Side-chain choices in a minibinder for an actinomycete 8-oxo-dGTP diphosphatase

The surface covered by this binder had two parts: a proline-rich loop running into a strand, and a neighbouring helical stretch bearing both nonpolar and charged side chains. It belonged to the target, 8-oxo-dGTP diphosphatase from Actinomycetes. All structures and effects on binding described here were computational predictions, not measurements.

Target sequence: MAEHVVAVAAIVADGRALLAHRHPDREWYPDCWDLVGGHIDPGERPVDALRRECREELGIEVQDPIAVPMPSSDPAVEVHGFVVSSWSGTPTNLAPDEHDDLRWFGPDELDSLRLADPAILPVLTRVLRAQVGTDPSRIPLDGG

Starting binder: LKIDFEGLLPEEQRRLRLFVEIQIERYKDNPFIAELFDYETFLEDLIESARYFGEFLKRQRAAQ

The binder had 64 residues, and every residue numbered above 64 in this text is the target's. Binder helix 1 lay along target P71 to E78, helix 2 and the following loop covered A67 to P69, and helix 3 faced P118 to R126. Each mutant was made from, and compared with, the parent sequence, meaning the best design up to that point.

1. R17I + F32V, written here as R17→I + F32→V, altered residues in helices 1 and 2 that had no lasting contact with the target. The pair was predicted to improve binding and was carried forward. I17 stayed clear of the target and V32 only grazed A67, so the contacts did not explain the gain.

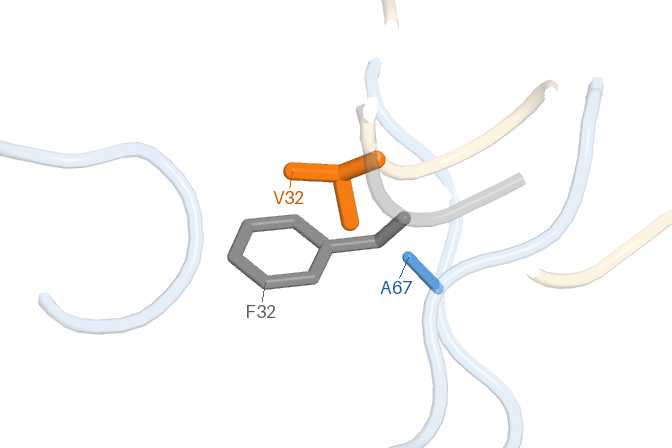
F32→V beside target A67, with the old side chain gray, the new one orange and the target blue. The close-ups each come from a single predicted structure, whose polar contacts are dashed; the discussion ignores those that don't recur across predictions.

2. V20→A + A34→K + F53→W changed two residues without steady target contacts and a helix 3 phenylalanine that rested on S73. The modelled interaction became far weaker, and the binder could not be placed reliably. The bulkier tryptophan may have crowded the target loop, or the other mutations may have unsettled the binder's fold.

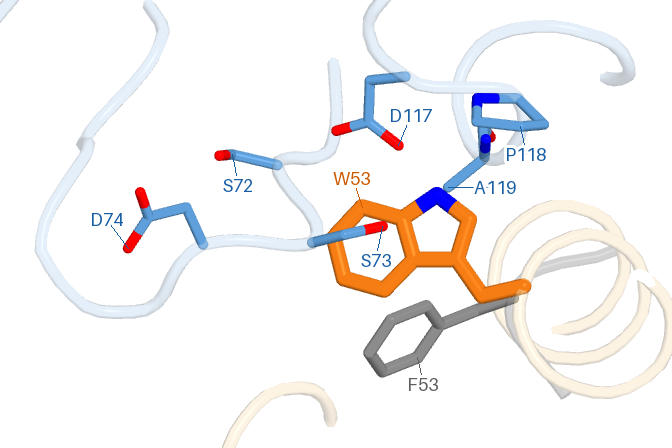
F53→W overlaid on the parent's pose, near target S73, P118 and A119.

3. Q23→I + Y52→F replaced two hydrogen-bonding residues. Q23 touched P71 and bonded to the S72 backbone, while Y52 bonded to D111 and lay against P118, L121 and P122. Predicted binding fell sharply, leaving no dependable model of the complex. Neither new side chain could form those bonds, a plausible cause, although the two effects were not separated.

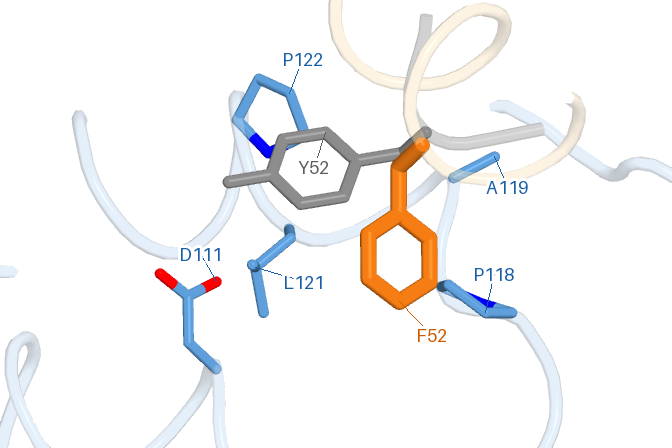
Y52→F overlaid on the parent's pose, near target D111, P118, L121 and P122.

4. In F37→I + T41→I, the old loop residue F37 contacted P69, and T41 in helix 3 contacted R126. The modelled interaction grew stronger, making this the parent sequence. Both isoleucines kept those partners, and binder L36 now reached A67. I41 may have suited the aliphatic stem of R126 better than polar threonine did, but neither mutation was tested alone.

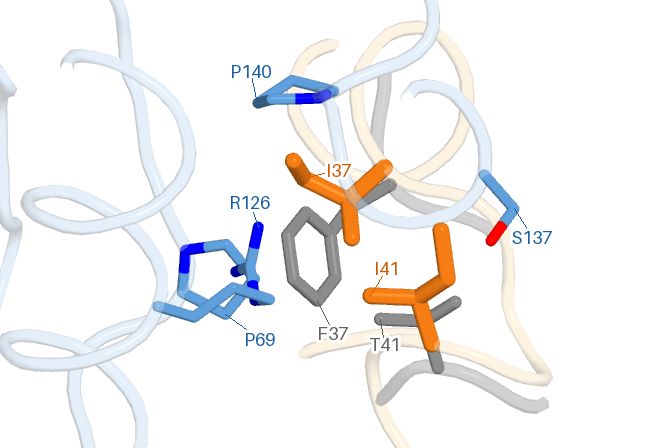
F37→I + T41→I with target P69 and R126.

5. I33→F + I41→F + Y52→Q involved three contact sites: I33 of helix 2 on A67, V68 and P69, I41 on R126, and Y52 on D111, P118, L121 and P122. The combination was predicted to impair binding severely. No trustworthy pose emerged; the two added rings may have been too bulky, and glutamine lacked tyrosine's broad packing face.

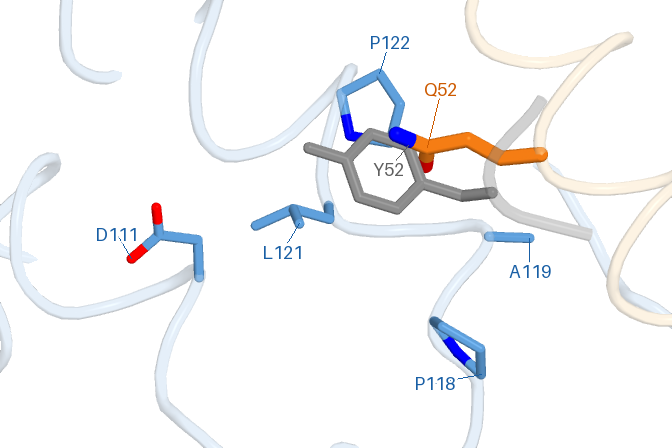
Y52→Q with target D111, P118, L121 and P122.

6. D29→R + I37→F + I47→R put arginines at two noncontacting positions and restored phenylalanine where I37 had touched only P69. Predicted binding improved, and this mutant became the parent sequence. F37 spanned V68, P69 and R126, while neither new arginine engaged the target. Binder R26 gained a hydrogen bond to the P75 backbone, Y27 met P69, and L36 left A67. The ring may have helped by bridging both parts of the site, though the arginines could also have complemented the target's net negative charge.

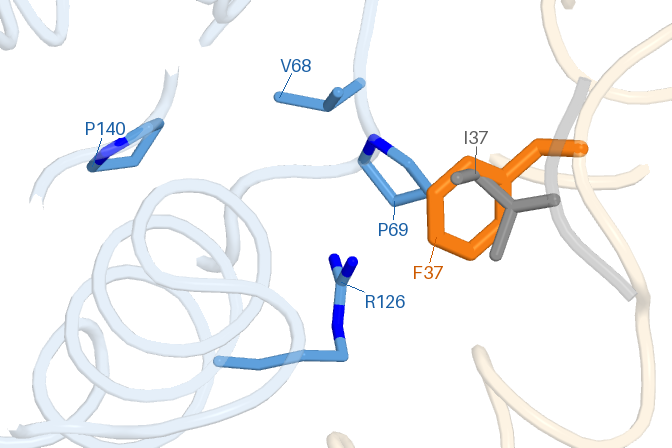
I37→F with target V68, P69 and R126.

7. F19→L + S49→N changed two residues that both touched A119. F19 in helix 1 also covered P71, S72 and S73, and S49 in helix 3 hydrogen-bonded to the A119 backbone. The modelled interaction weakened greatly, and the binder's placement became uncertain. Leucine probably filled less of the ring's space, while asparagine may have needed more room than serine.

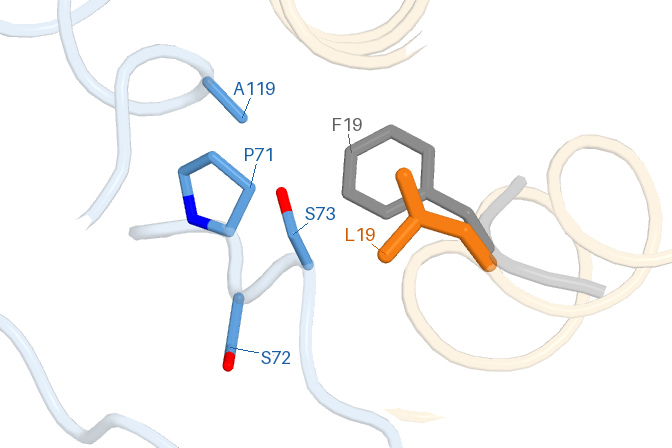
F19→L overlaid on the parent's pose, near target P71, S72, S73 and A119.

8. I41→G + S49→Y removed the side chain lying against R126 and enlarged the one bonded to A119. A large loss of predicted binding followed. G41 made no steady contact, and Y49 traded the backbone bond for packing against P71, P122 and V123. Binder Y27 lost P69 and D45 lost V123, suggesting that tyrosine wedged the surfaces apart or glycine loosened helix 3.

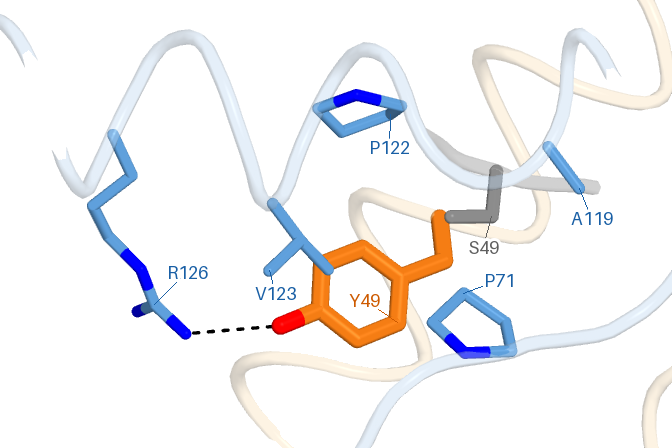
S49→Y with target P71, A119, P122 and V123.

9. F37→Y + F56→M added a hydroxyl to the ring touching V68, P69 and R126, and replaced a helix 3 residue that brushed P118. Predicted binding was essentially unchanged, so the parent sequence stayed. Y37 held V68 and P69 but not R126, and M56 skimmed S73. Binder D45 gained P122 as Y27 lost P69. Keeping an aromatic ring at 37 may have been enough.

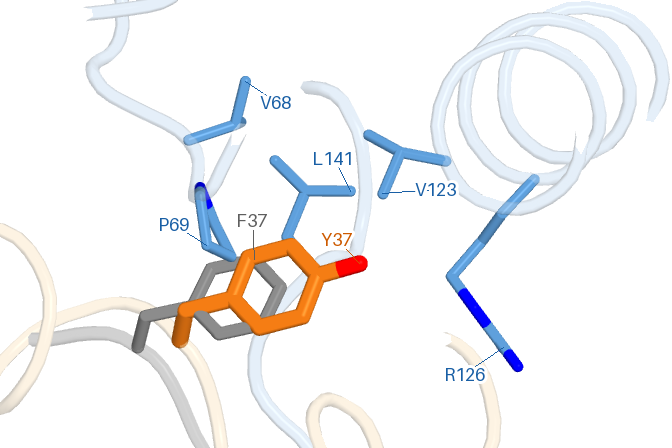
F37→Y with target V68, P69 and R126.

10. Before Y27→P + N30→Q + I33→V, Y27 leaned on P69, loop residue N30 grazed H80, and I33 covered A67 to P69. The mutant's modelled interaction was much weaker. Q30 met H80 more fully and V33 kept its partners, but P27 made no lasting contact and R26 lost its bond to P75. Proline, lacking a backbone NH, probably distorted helix 1.

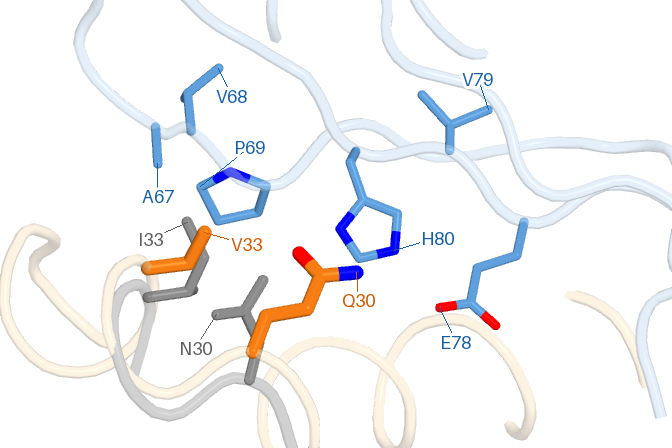
N30→Q + I33→V with target A67, V68, P69 and H80.

11. I41→M + Y52→F exchanged the branched residue against R126 and removed the hydroxyl from the ring against L121 and P122. Together they were predicted to impair binding. F52 retained both partners, whereas M41 scarcely reached R126. Flexible methionine may have packed less well, though the hydroxyl, which bonded to D111 in earlier parents, could also have mattered.

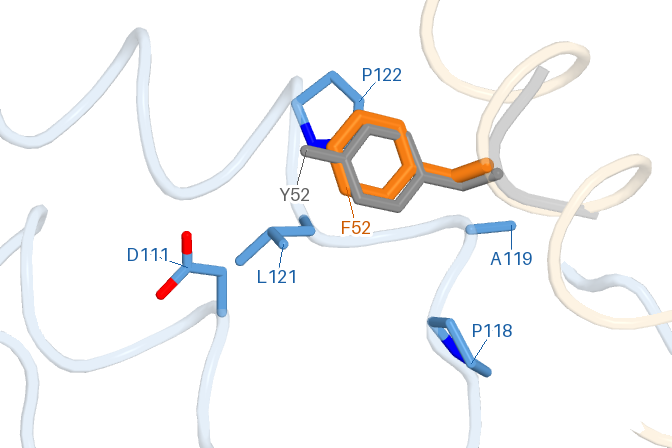
Y52→F with target D111, L121 and P122.

12. F19→L + F37→M replaced two rings, one on P71 to S73 and A119, the other on V68, P69 and R126. Predicted binding dropped steeply. L19 only brushed the loop, and M37 kept just P69. Binder Q23 and R26 lost their bonds to S72 and P75, and Y27 left P69, although L18 reached P75 and R26 formed a salt bridge with E78. The rings likely helped hold helix 1 in position for backbone bonding.

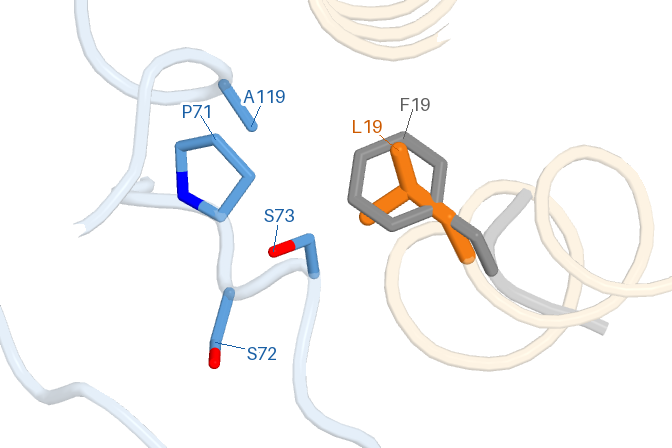
F19→L with target P71, S72, S73 and A119.

13. K2→E + I33→T reversed a noncontacting charge near the binder's N terminus and replaced the isoleucine over A67, V68 and P69. The modelled interaction got weaker. T33 no longer reached A67, though D45 gained P122. Smaller, polar threonine was probably a poorer match for this nonpolar patch.

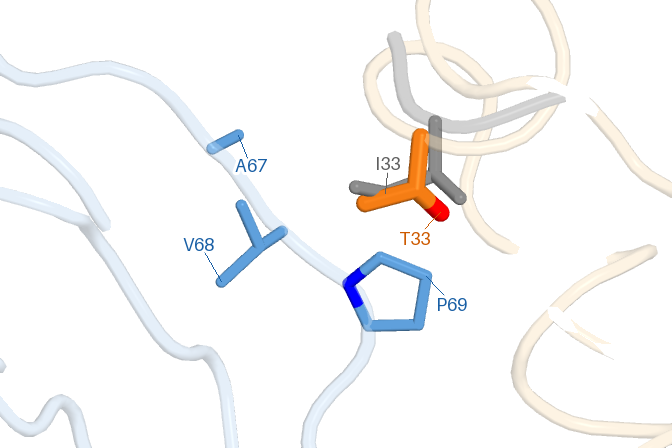
I33→T with target A67, V68 and P69.

14. I22→V + F37→I shortened a helix 1 residue resting on P75 and replaced the ring spanning V68, P69 and R126. Predicted binding declined. V22 hardly reached P75, I37 touched only P69, and Y27 lost P69, while L18 picked up P75 and L36 picked up A67. Reduced coverage was a likely cause, which suggested that mutant 4 may have gained despite its I37.

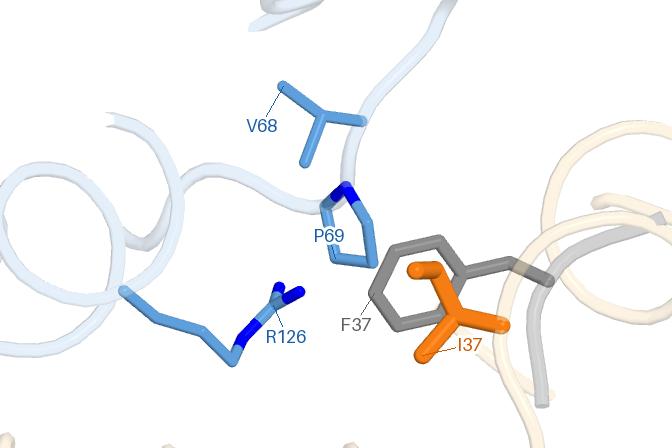
F37→I with target V68, P69 and R126.

15. K2→E + I33→V + I41→T combined the noncontacting charge reversal with smaller replacements for the isoleucines on A67 to P69 and on R126. These mutations were predicted to impair binding. V33 and T41 kept the same partners, R26 lost its bond to P75, and D45 gained P122. The contacts gave no clear cause, though smaller side chains may have buried less nonpolar surface.

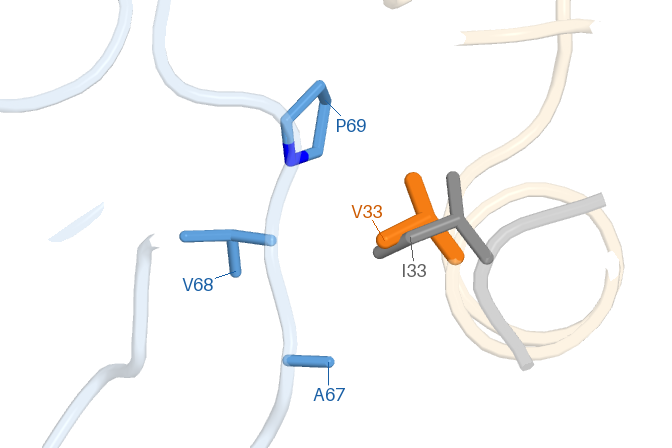
I33→V with target A67, V68 and P69.

16. F37→Q + S49→I made the residue on V68, P69 and R126 polar, and the one bonded to A119 nonpolar. The modelled interaction was far weaker, with no reliable binding arrangement. Isoleucine had no hydroxyl to offer the backbone and may have been too large, while glutamine was presumably a poor substitute for the ring.

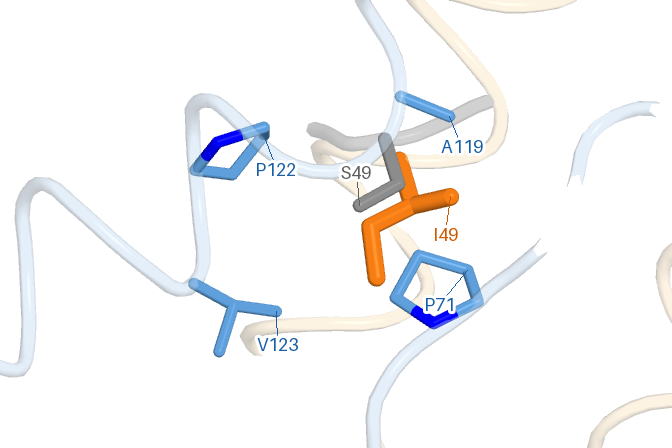
S49→I with target P71, A119, P122 and V123.

17. F19→V + V32→M + I41→V changed the ring on P71 to S73 and A119, a residue grazing A67, and the isoleucine on R126. Predicted binding suffered heavily. V19 touched P75 in place of the ring's partners, M32 made no steady contact, and V41 kept R126. Y27 lost P69, D45 moved from V123 to P122, and R26 formed a salt bridge with E78. Valine was probably too short to fill the space at 19.

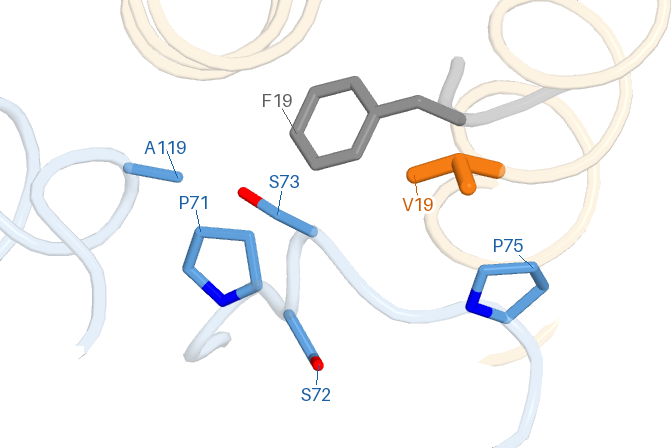
F19→V with target P71, S72, S73, P75 and A119.

Mutant 6 ranked highest overall, with a confidently modelled interface and far better predicted binding than the start. It carried R17→I + D29→R + F32→V + T41→I + I47→R, position 37 having returned to phenylalanine.

Final binder: LKIDFEGLLPEEQRRLILFVEIQIERYKRNPVIAELFDYEIFLEDLRESARYFGEFLKRQRAAQ

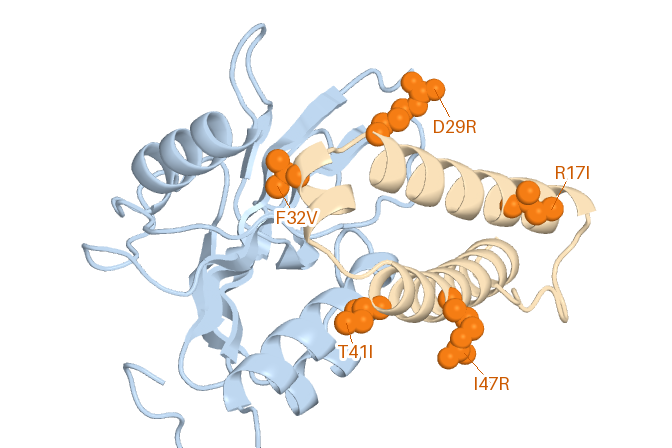
The final complex, with the target pale blue, the binder pale orange and side chains that differ from the start as orange spheres.

For this target, the predictions favored nonpolar coverage of the proline-rich loop: phenylalanine at binder position 19, an aromatic ring at 37, isoleucine at 22 and 33, and Y27 beside target P69. On the target's helical stretch they favored binder I41 against R126 and Y52 against L121 and P122, with F53 reaching back to S73. The best model also used binder Q23, R26 and S49 to hydrogen-bond to the target backbone, and D45 to form a salt bridge with R126, although R26 and D45 were never varied.

Because mutations always came in groups, these preferences remained inferences. The predictions argued against aliphatic replacements at 19, larger residues at 49, proline within helix 1, and shrinking or enlarging the isoleucines at 33 and 41. They favored a binder that laid well-fitted nonpolar side chains on the target's prolines while keeping its hydrogen bonds to the nearby backbone.